Nanobody changes against a response regulator receiver domain

A glutamate set among leucines on a helix marks the site on this target, a response regulator receiver domain-containing protein from Mucilaginibacter. The binder is a nanobody. All structures here are computed, and so is every verdict on whether a change strengthens, weakens or maintains binding.

Target: MPTTILFIEDNTDIRENTTELLELEGYQVITADNGTDGISMAKLHHPNLIISDVVMRGMDGFEVFELLLLDHNTRDIPFIFTSAMSERSHMEKALSIGYCNYLVKPYDDKDLFLIIEKVLGFPR

Starting nanobody: QVQLQESGGGLVQAGGSLRLSCVASGRSIDHLLMVWFRQAPGKERKFVAAIVRKYTKYAESVKGRFTISRDNAKNTVHLQMNSLKPEDTAVYYCHSFDIATRANYWGKGTQVTVSS

Co-folded model of the target and the binder:
């Protein structure tokens, strides 16, 4: 069974392009374009990993993360935040709570794959 | 290492109120998911309420009657229990999940007894 990634991103171009990169690397990808649908997909599909943009309209990536933590069935799913450098205060917020799985846009494919492998516990 | 100490339990008549407290040490509650569980005699431990930062979740059986809150200055989480019923009788346990390390910690529990 291939590793399943839930990718939560409200920008259509980023969501489609990143999905293609992940699928070419051999991952199965489930997408959501907002935080509320992302939570529903996580509960329904139990992905091996969640990658979410921090800044989204409505529910942001921190809300998604924290709401999934509240549900025992999803709190153990590994989570990666992504954000643009211009959103520095949000990255500082993540670091202040001790959470280090964070990827700053723009990132290259290698950086994306390396953090995924680190979080999933794959050997280097 | 996180240590958790519950207090505030006791005997109360049905319809009454109690306020439970859980003091955490060794780690700021800003880094913890804090959870109340309860265990009635002969039953399995069951979820009551959880808080992480400003977000809360409640078991349906307590929603509208119980309120979970936190006091960062005292590194403490509270469970305000109103409109208590005999069915709420249990040992109440404080539990924490460390967001970064994923470690789990439990308190020793505090008894709540609701008489009719």
């Amino acid at each position: 069974m291939p590793t399943t990634i839930l990718f939560i991103e409200d920008n259509t171009d980023i969501r489609e392009n990143t999905t293609e990169l992940l699928e070419l690397e051999g991952y199965q990808v489930i997408t959501a374009d907002n935080g509320t649908d992302g939570i529903s997909m996580a509960k329904l599909h139990h992905p091996n990993l969640i990658i979410s943009d921090v800044v989204m309209r409505g529910m942001d990536g921190f809300e998604v993360f924290e709401l999934l933590l509240l549900d025992h069935n999803t709190r153990d799913i590994p989570f990666i935040f992504t954000s643009a450098m211009s959103e520095r205060s949000h990255m500082e917020k993540a670091l202040s709570i001790g959470y280090c799985n964070y990827l700053v846009k723009p990132y290259d494919d290698k950086d994306l794959f390396l953090i995924i492998e680190k979080v999933l516990g794959f050997p280097r | 290492q996180v240590q958790l100490q519950e207090s505030g339990g006791g005997l109360v008549q049905a319809g009454g109120s109690l306020r439970l407290s859980c003091v955490a040490s060794g780690r700021s509650i800003d880094h913890l998911l804090m959870v109340w569980f309860r265990q009635a005699p002969g039953k399995e431990r069951k979820f009551v309420a959880a808080i992480v930062r400003k977000y809360t979740k409640y078991a349906e059986s307590v929603k509208g009657r119980f309120t979970i809150s936190r006091d960062n200055a005292k590194n403490t989480v509270h469970l305000q229990m109103n409109s208590l019923k005999p069915e709420d009788t249990a040992v109440y346990y404080c539990h924490s999940f460390d967001i970064a390390t994923r470690a789990n910690y439990w308190g020793k529990g505090t008894q709540v007894t609701v008489s009719s």

Residues are numbered sequentially along each chain, without an antibody numbering scheme. Every change is in the binder, and each mutant is built on, and compared with, the running best.

1. With glutamate in place of Asp30, does the binder attach better than before? No, it is predicted to attach less well. Asp30, in CDR1, only brushes the target's Ile97, and the mutant cannot be placed reliably. So light a contact does not explain the loss.

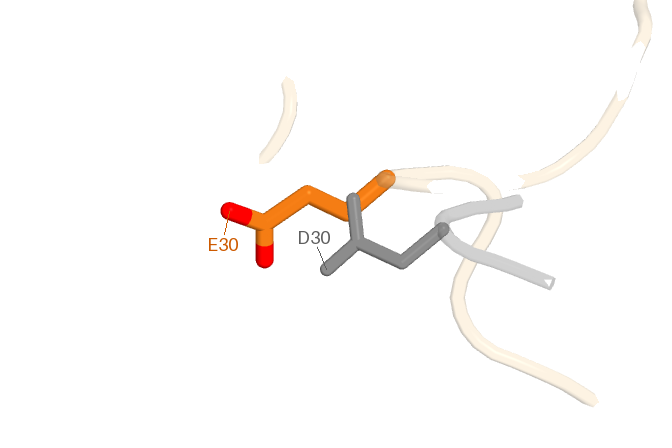
Glutamate in place of Asp30, with no target residue near enough to draw; close-ups show old side chains gray, new ones orange and target residues blue. These views use one predicted model apiece and draw its polar contacts as dashes; the text follows the consensus of the predictions, so the two can differ.

2. Would phenylalanine in place of Ile51, with valine in place of Ile99, hurt the binder's grip? Yes, predicted binding weakens. Ile51 in CDR2 grazes the target's Leu70, while Ile99 in CDR3 rests against its Phe65, Leu69 and Tyr99. The mutant's position is uncertain. Valine may be too short for that hydrophobic patch, though either change could be responsible.

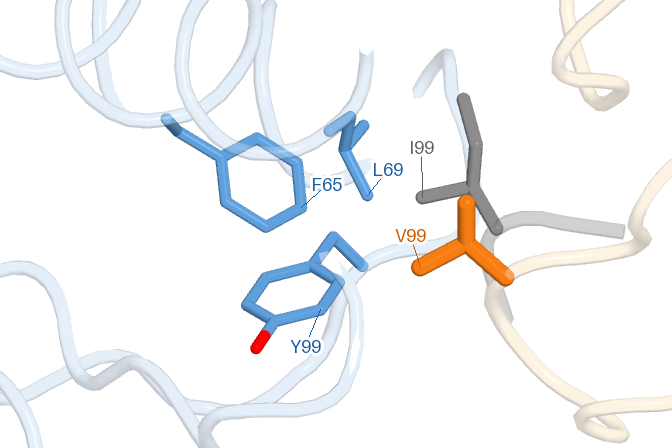
Valine in place of Ile99, overlaid on the earlier design's pose, with target Phe65, Leu69 and Tyr99.

3. Does leucine in place of His31, with aspartate in place of Asn104, help, hurt or make no difference? The pair is predicted to be about neutral, so the starting design stays. Leu31 in CDR1 still touches the target's Ile97 but lacks histidine's hydrogen bond to that backbone. In CDR3, Asn104's hydrogen bond to the target's Arg75 disappears, and aspartate finds no lasting partner. Neither bond appears essential.

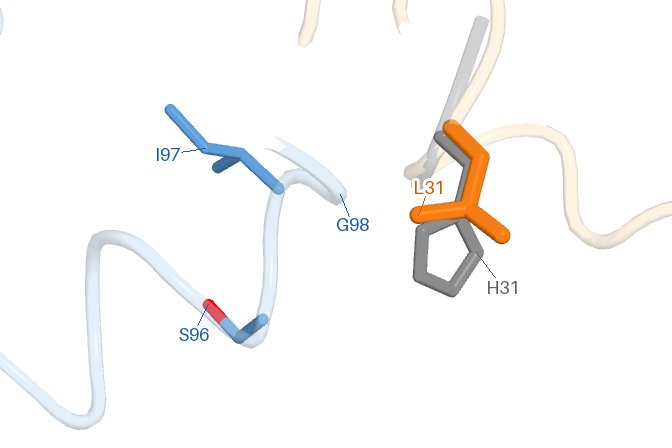
Leucine in place of His31, with target Ser96, Ile97 and Gly98.

4. Does the mutant with leucine in place of Arg53 bind more tightly than the running best? No, less tightly, by prediction. Arg53 in CDR2 lies against the target's Glu66 and Ile97 and forms a salt bridge with Glu66. No dependable pose emerges with leucine, which plausibly suffers from lacking arginine's charged, hydrogen-bonding tip.

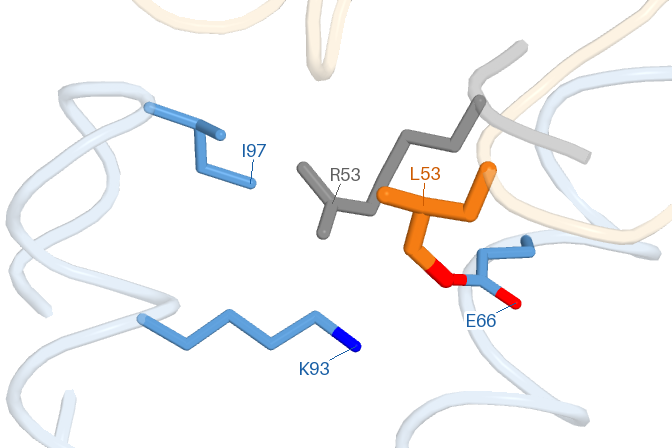
Leucine in place of Arg53, with target Glu66, Lys93 and Ile97.

5. Which way does affinity move with leucine in place of Phe97? Predicted affinity moves upward, and this mutant becomes the running best. The binder's Phe97, in CDR3, presses on the target's Leu69 and Arg75, whereas leucine only skims Arg75. The binder's Arg102 also loses its packing and backbone hydrogen bond with the target's Asp76. These thinner contacts do not account for the gain.

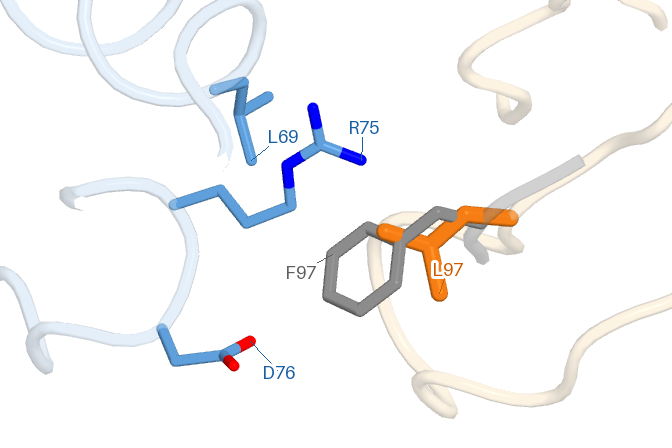
Leucine in place of Phe97, with target Leu69, Arg75 and Asp76.

6. Does the binder attach better with asparagine in place of Arg53 and arginine in place of Ile99? No, it is expected to attach far less well, and its placement is unclear. Asparagine cannot reproduce Arg53's salt bridge to the target's Glu66, and arginine brings a charge to where Ile99 meets the target's nonpolar Phe65 and Leu69. Either mismatch could be costly.

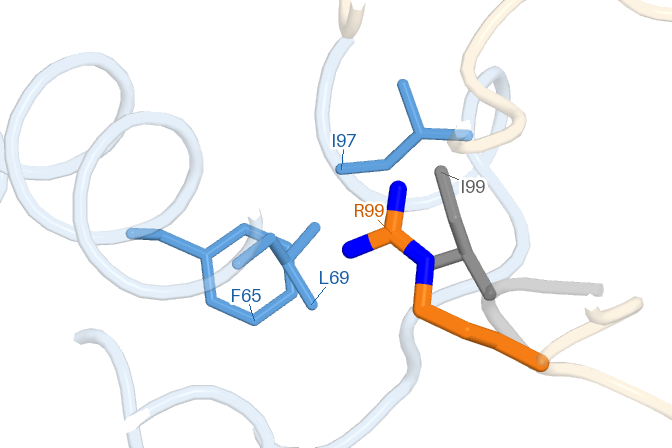
Arginine in place of Ile99, overlaid on the earlier design's pose, with target Phe65, Leu69 and Ile97.

7. Would proline in place of His31, with phenylalanine in place of Tyr55, hurt the grip? Yes, modelled binding weakens greatly. In the running best, His31 touches the target's Ile97 and hydrogen-bonds to its Ser96 backbone, while Tyr55 in CDR2 lies across its Glu63, Glu66 and Leu67. The mutant has no trustworthy pose. Proline may distort CDR1, or tyrosine's hydroxyl may be missed beside the glutamates.

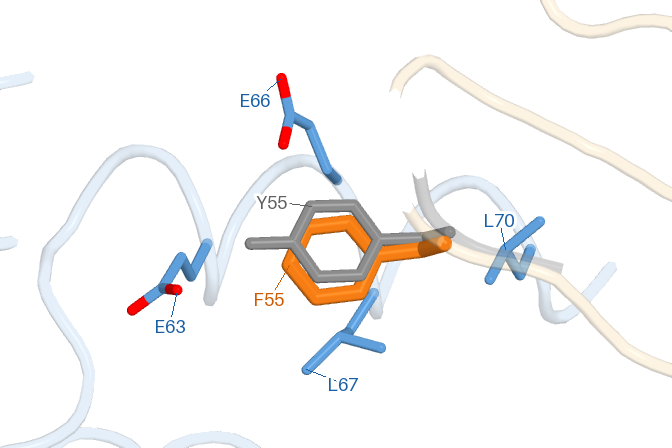
Phenylalanine in place of Tyr55, with target Glu63, Glu66, Leu67 and Leu70.

8. How does leucine in place of Arg53, with serine in place of Thr56, rate: helpful, harmful or neutral? Very harmful, the prediction says, and no clear pose results. Arginine's partner, the target's Glu66, again faces an uncharged replacement, while Thr56 in CDR2 has only a glancing contact with the target's Leu70 to lose. Leucine alone hurts in mutant 4, making it the likelier cause.

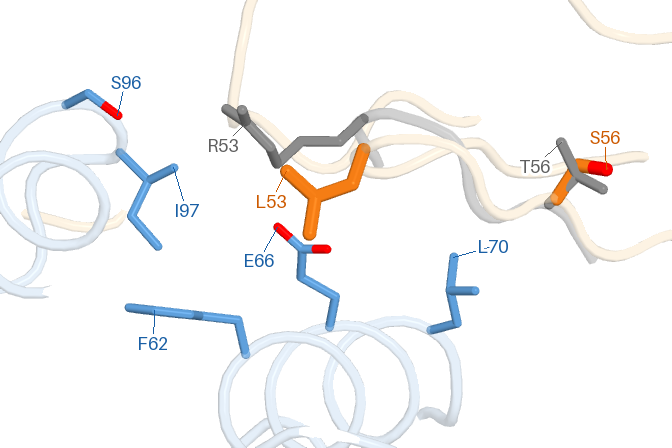
Leucine in place of Arg53 and serine in place of Thr56, overlaid on the earlier design's pose, with target Glu66, Leu70 and Ile97.

9. Is binding tighter with threonine in place of Ile51 and serine in place of Arg102? No, it is computed to be much looser. Ile51 hardly meets the target's Leu70, but Arg102 in CDR3 makes a salt bridge with its Asp76 and a hydrogen bond to its Arg75 backbone. The mutant cannot be positioned with confidence. Serine's lack of charge may matter, though threonine could also disturb CDR2.

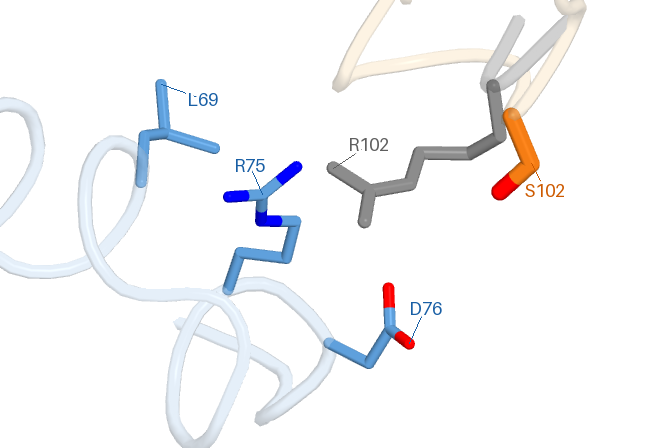
Serine in place of Arg102, overlaid on the earlier design's pose, with target Leu69, Arg75 and Asp76.

10. In which direction does affinity go with proline in place of Asp30 and leucine in place of Ile99? Sharply upward in the prediction, and both changes are carried forward. Pro30 gives up aspartate's faint touch on the target's Ile97. Leu99 reaches the target's Tyr99 as well as the Phe65 and Leu69 that isoleucine covers in the preceding design. The binder's Leu32 and Val52 gain packing on the target's Leu69, and Tyr55 trades packing on its Glu63 for a hydrogen bond. Arg53 and Ala100 lose packing on the target's Ile97 and Gly98, respectively. Leucine may fit the patch better and proline may stiffen CDR1, but the credit cannot be divided.

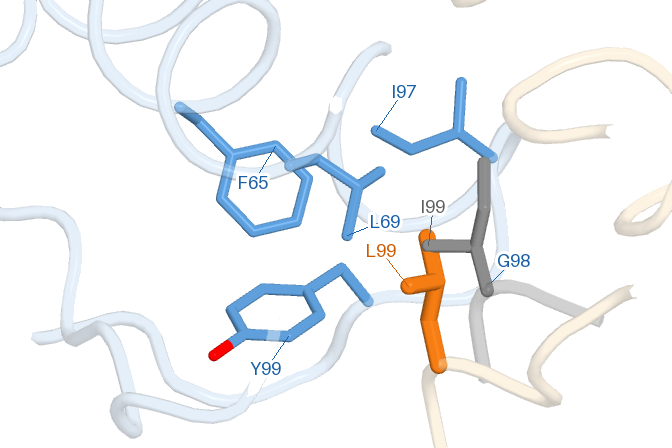
Leucine in place of Ile99, with target Phe65, Leu69 and Tyr99.

11. With serine in place of Ala100, does the binder attach better? No, predicted attachment is about as before, and alanine stays. Both small side chains just graze the target's Gly98 from CDR3, so the added hydroxyl seems to have little to do.

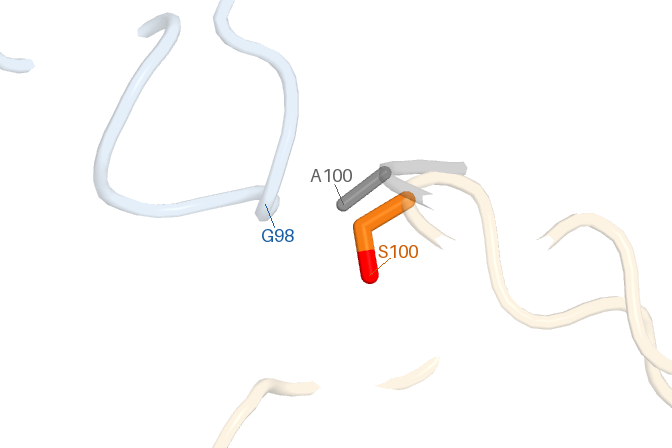
Serine in place of Ala100, with target Gly98.

12. Would threonine in place of Arg53 hurt the grip? Yes, predicted binding falls steeply. Threonine still touches the target's Glu66 and hydrogen-bonds to it, and the binder's Tyr55 regains packing on the target's Glu63. The salt bridge is gone, however, and a short, neutral hydrogen-bond donor appears to be a poor substitute.

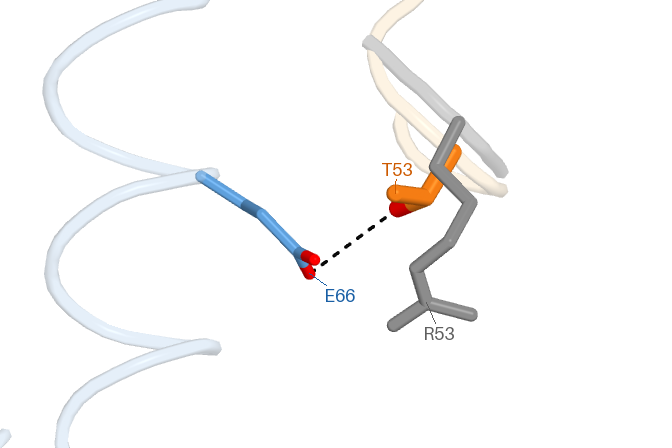
Threonine in place of Arg53, with target Glu66.

13. Is asparagine in place of Ile51, with arginine in place of Lys57, a help, a harm or neither? A large predicted harm. Lys57 in CDR2 lies along the target's Leu70 and forms a salt bridge with its Asp71, while Ile51 only brushes Leu70. The mutant's pose is unresolved. Arginine keeps the charge, so its broader tip or the loss of isoleucine's support within the binder may be to blame.

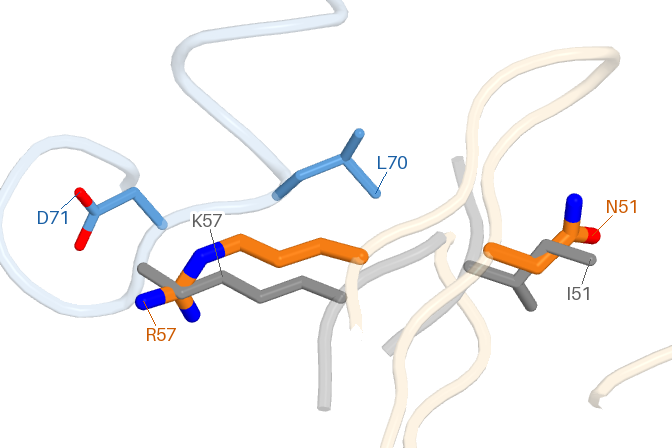
Arginine in place of Lys57 and asparagine in place of Ile51, with target Leu70 and Asp71.

14. Does the mutant with tyrosine in place of Leu33 and methionine in place of Arg53 bind more tightly? No, far less tightly in the model, with no reliable placement. Leu33 in CDR1 nestles against the target's Leu69 and Arg75, where a ring might crowd. Methionine is long but cannot replace Arg53's salt bridge to the target's Glu66. The two effects are not separated.

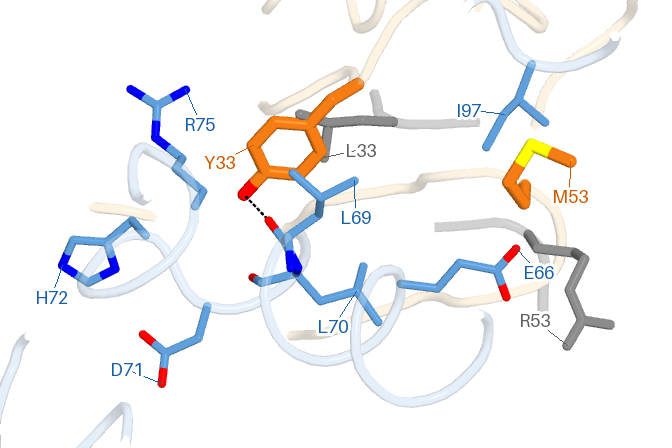
Tyrosine in place of Leu33 and methionine in place of Arg53, with target Glu66, Leu69 and Arg75.

15. Where does affinity go with lysine in place of Arg53? Far downward, by prediction, and the pose becomes uncertain. Lysine keeps the positive charge that Arg53 offers the target's Glu66, so charge alone seems insufficient. Arginine's reach and flat, multiply hydrogen-bonding tip probably matter too.

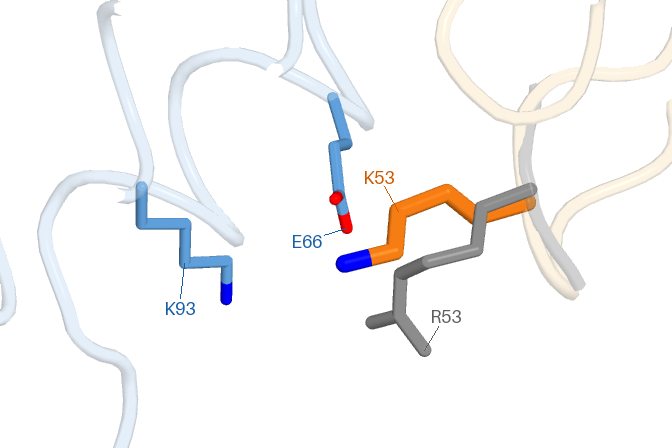
Lysine in place of Arg53, overlaid on the earlier design's pose, with target Glu66 and Lys93.

16. Does the binder attach better with phenylalanine in place of His31 and glutamate in place of Ala103? Yes, it is predicted to attach better, and this becomes the running best. Neither position 31 in CDR1 nor 103 in CDR3 holds a steady contact with the target, before or after, so the contacts leave the improvement unexplained.

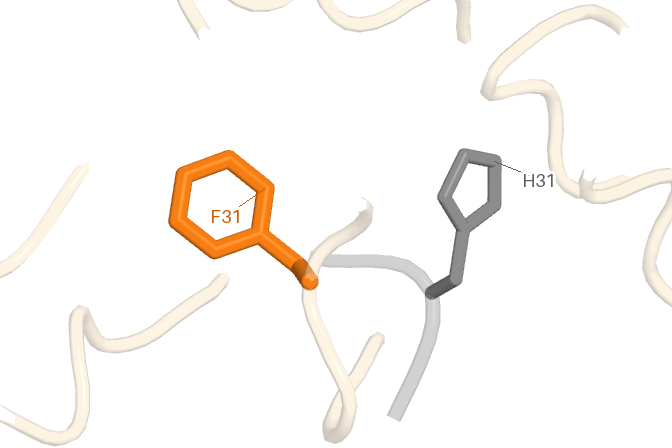
Phenylalanine in place of His31, with no target residue near enough to draw.

17. Would threonine in place of Leu99, with isoleucine in place of Arg102, hurt the grip? Yes, computed binding weakens. Threonine keeps contact with the target's Phe65 and Leu69 but no longer reaches its Tyr99. Isoleucine only skims the target's Asp76, where arginine packs and forms a salt bridge. Both losses may contribute.

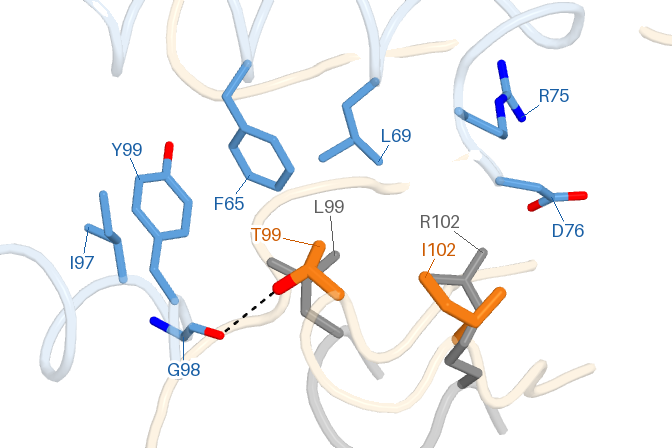
Threonine in place of Leu99 and isoleucine in place of Arg102, with target Phe65, Leu69, Asp76 and Tyr99.

The best design overall is mutant 16, carrying Pro30, Phe31, Leu97, Leu99 and Glu103. It is predicted to bind far better than the start, with moderate confidence in the modelled interface.

Final nanobody: QVQLQESGGGLVQAGGSLRLSCVASGRSIPFLLMVWFRQAPGKERKFVAAIVRKYTKYAESVKGRFTISRDNAKNTVHLQMNSLKPEDTAVYYCHSLDLATRENYWGKGTQVTVSS

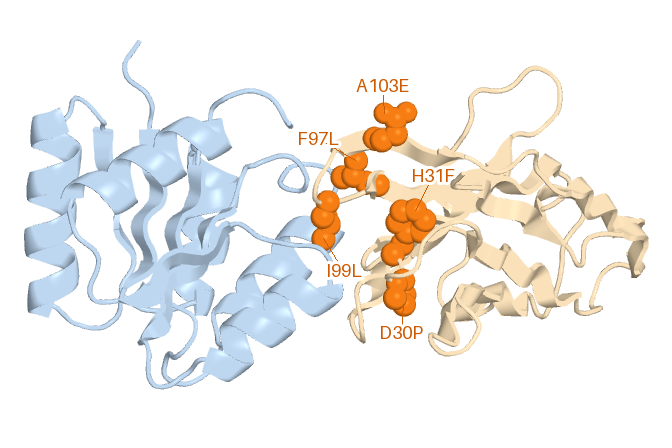
The final complex, with the target pale blue, the binder pale orange and side chains that differ from the start as orange spheres.

The predictions favor a hydrophobic centre edged by polar partners. The binder's Leu32, Leu33, Val52 and Leu99 gather around the target's Leu69, with Leu99 also covering its Phe65 and Tyr99. At binder position 97, leucine beats phenylalanine. The firmest preference is for Arg53 opposite the target's Glu66, even with the target's like-charged Lys93 nearby: every mutant replacing it fares worse, lysine included. Tyr55, Lys57 and Arg102 meet the target's Glu63, Asp71 and Asp76, respectively, and look worth keeping, although each is changed only in combination. On similarly paired evidence, the predictions discourage short or charged side chains at binder position 99, a ring at 33, proline at 31 and replacing Ile51.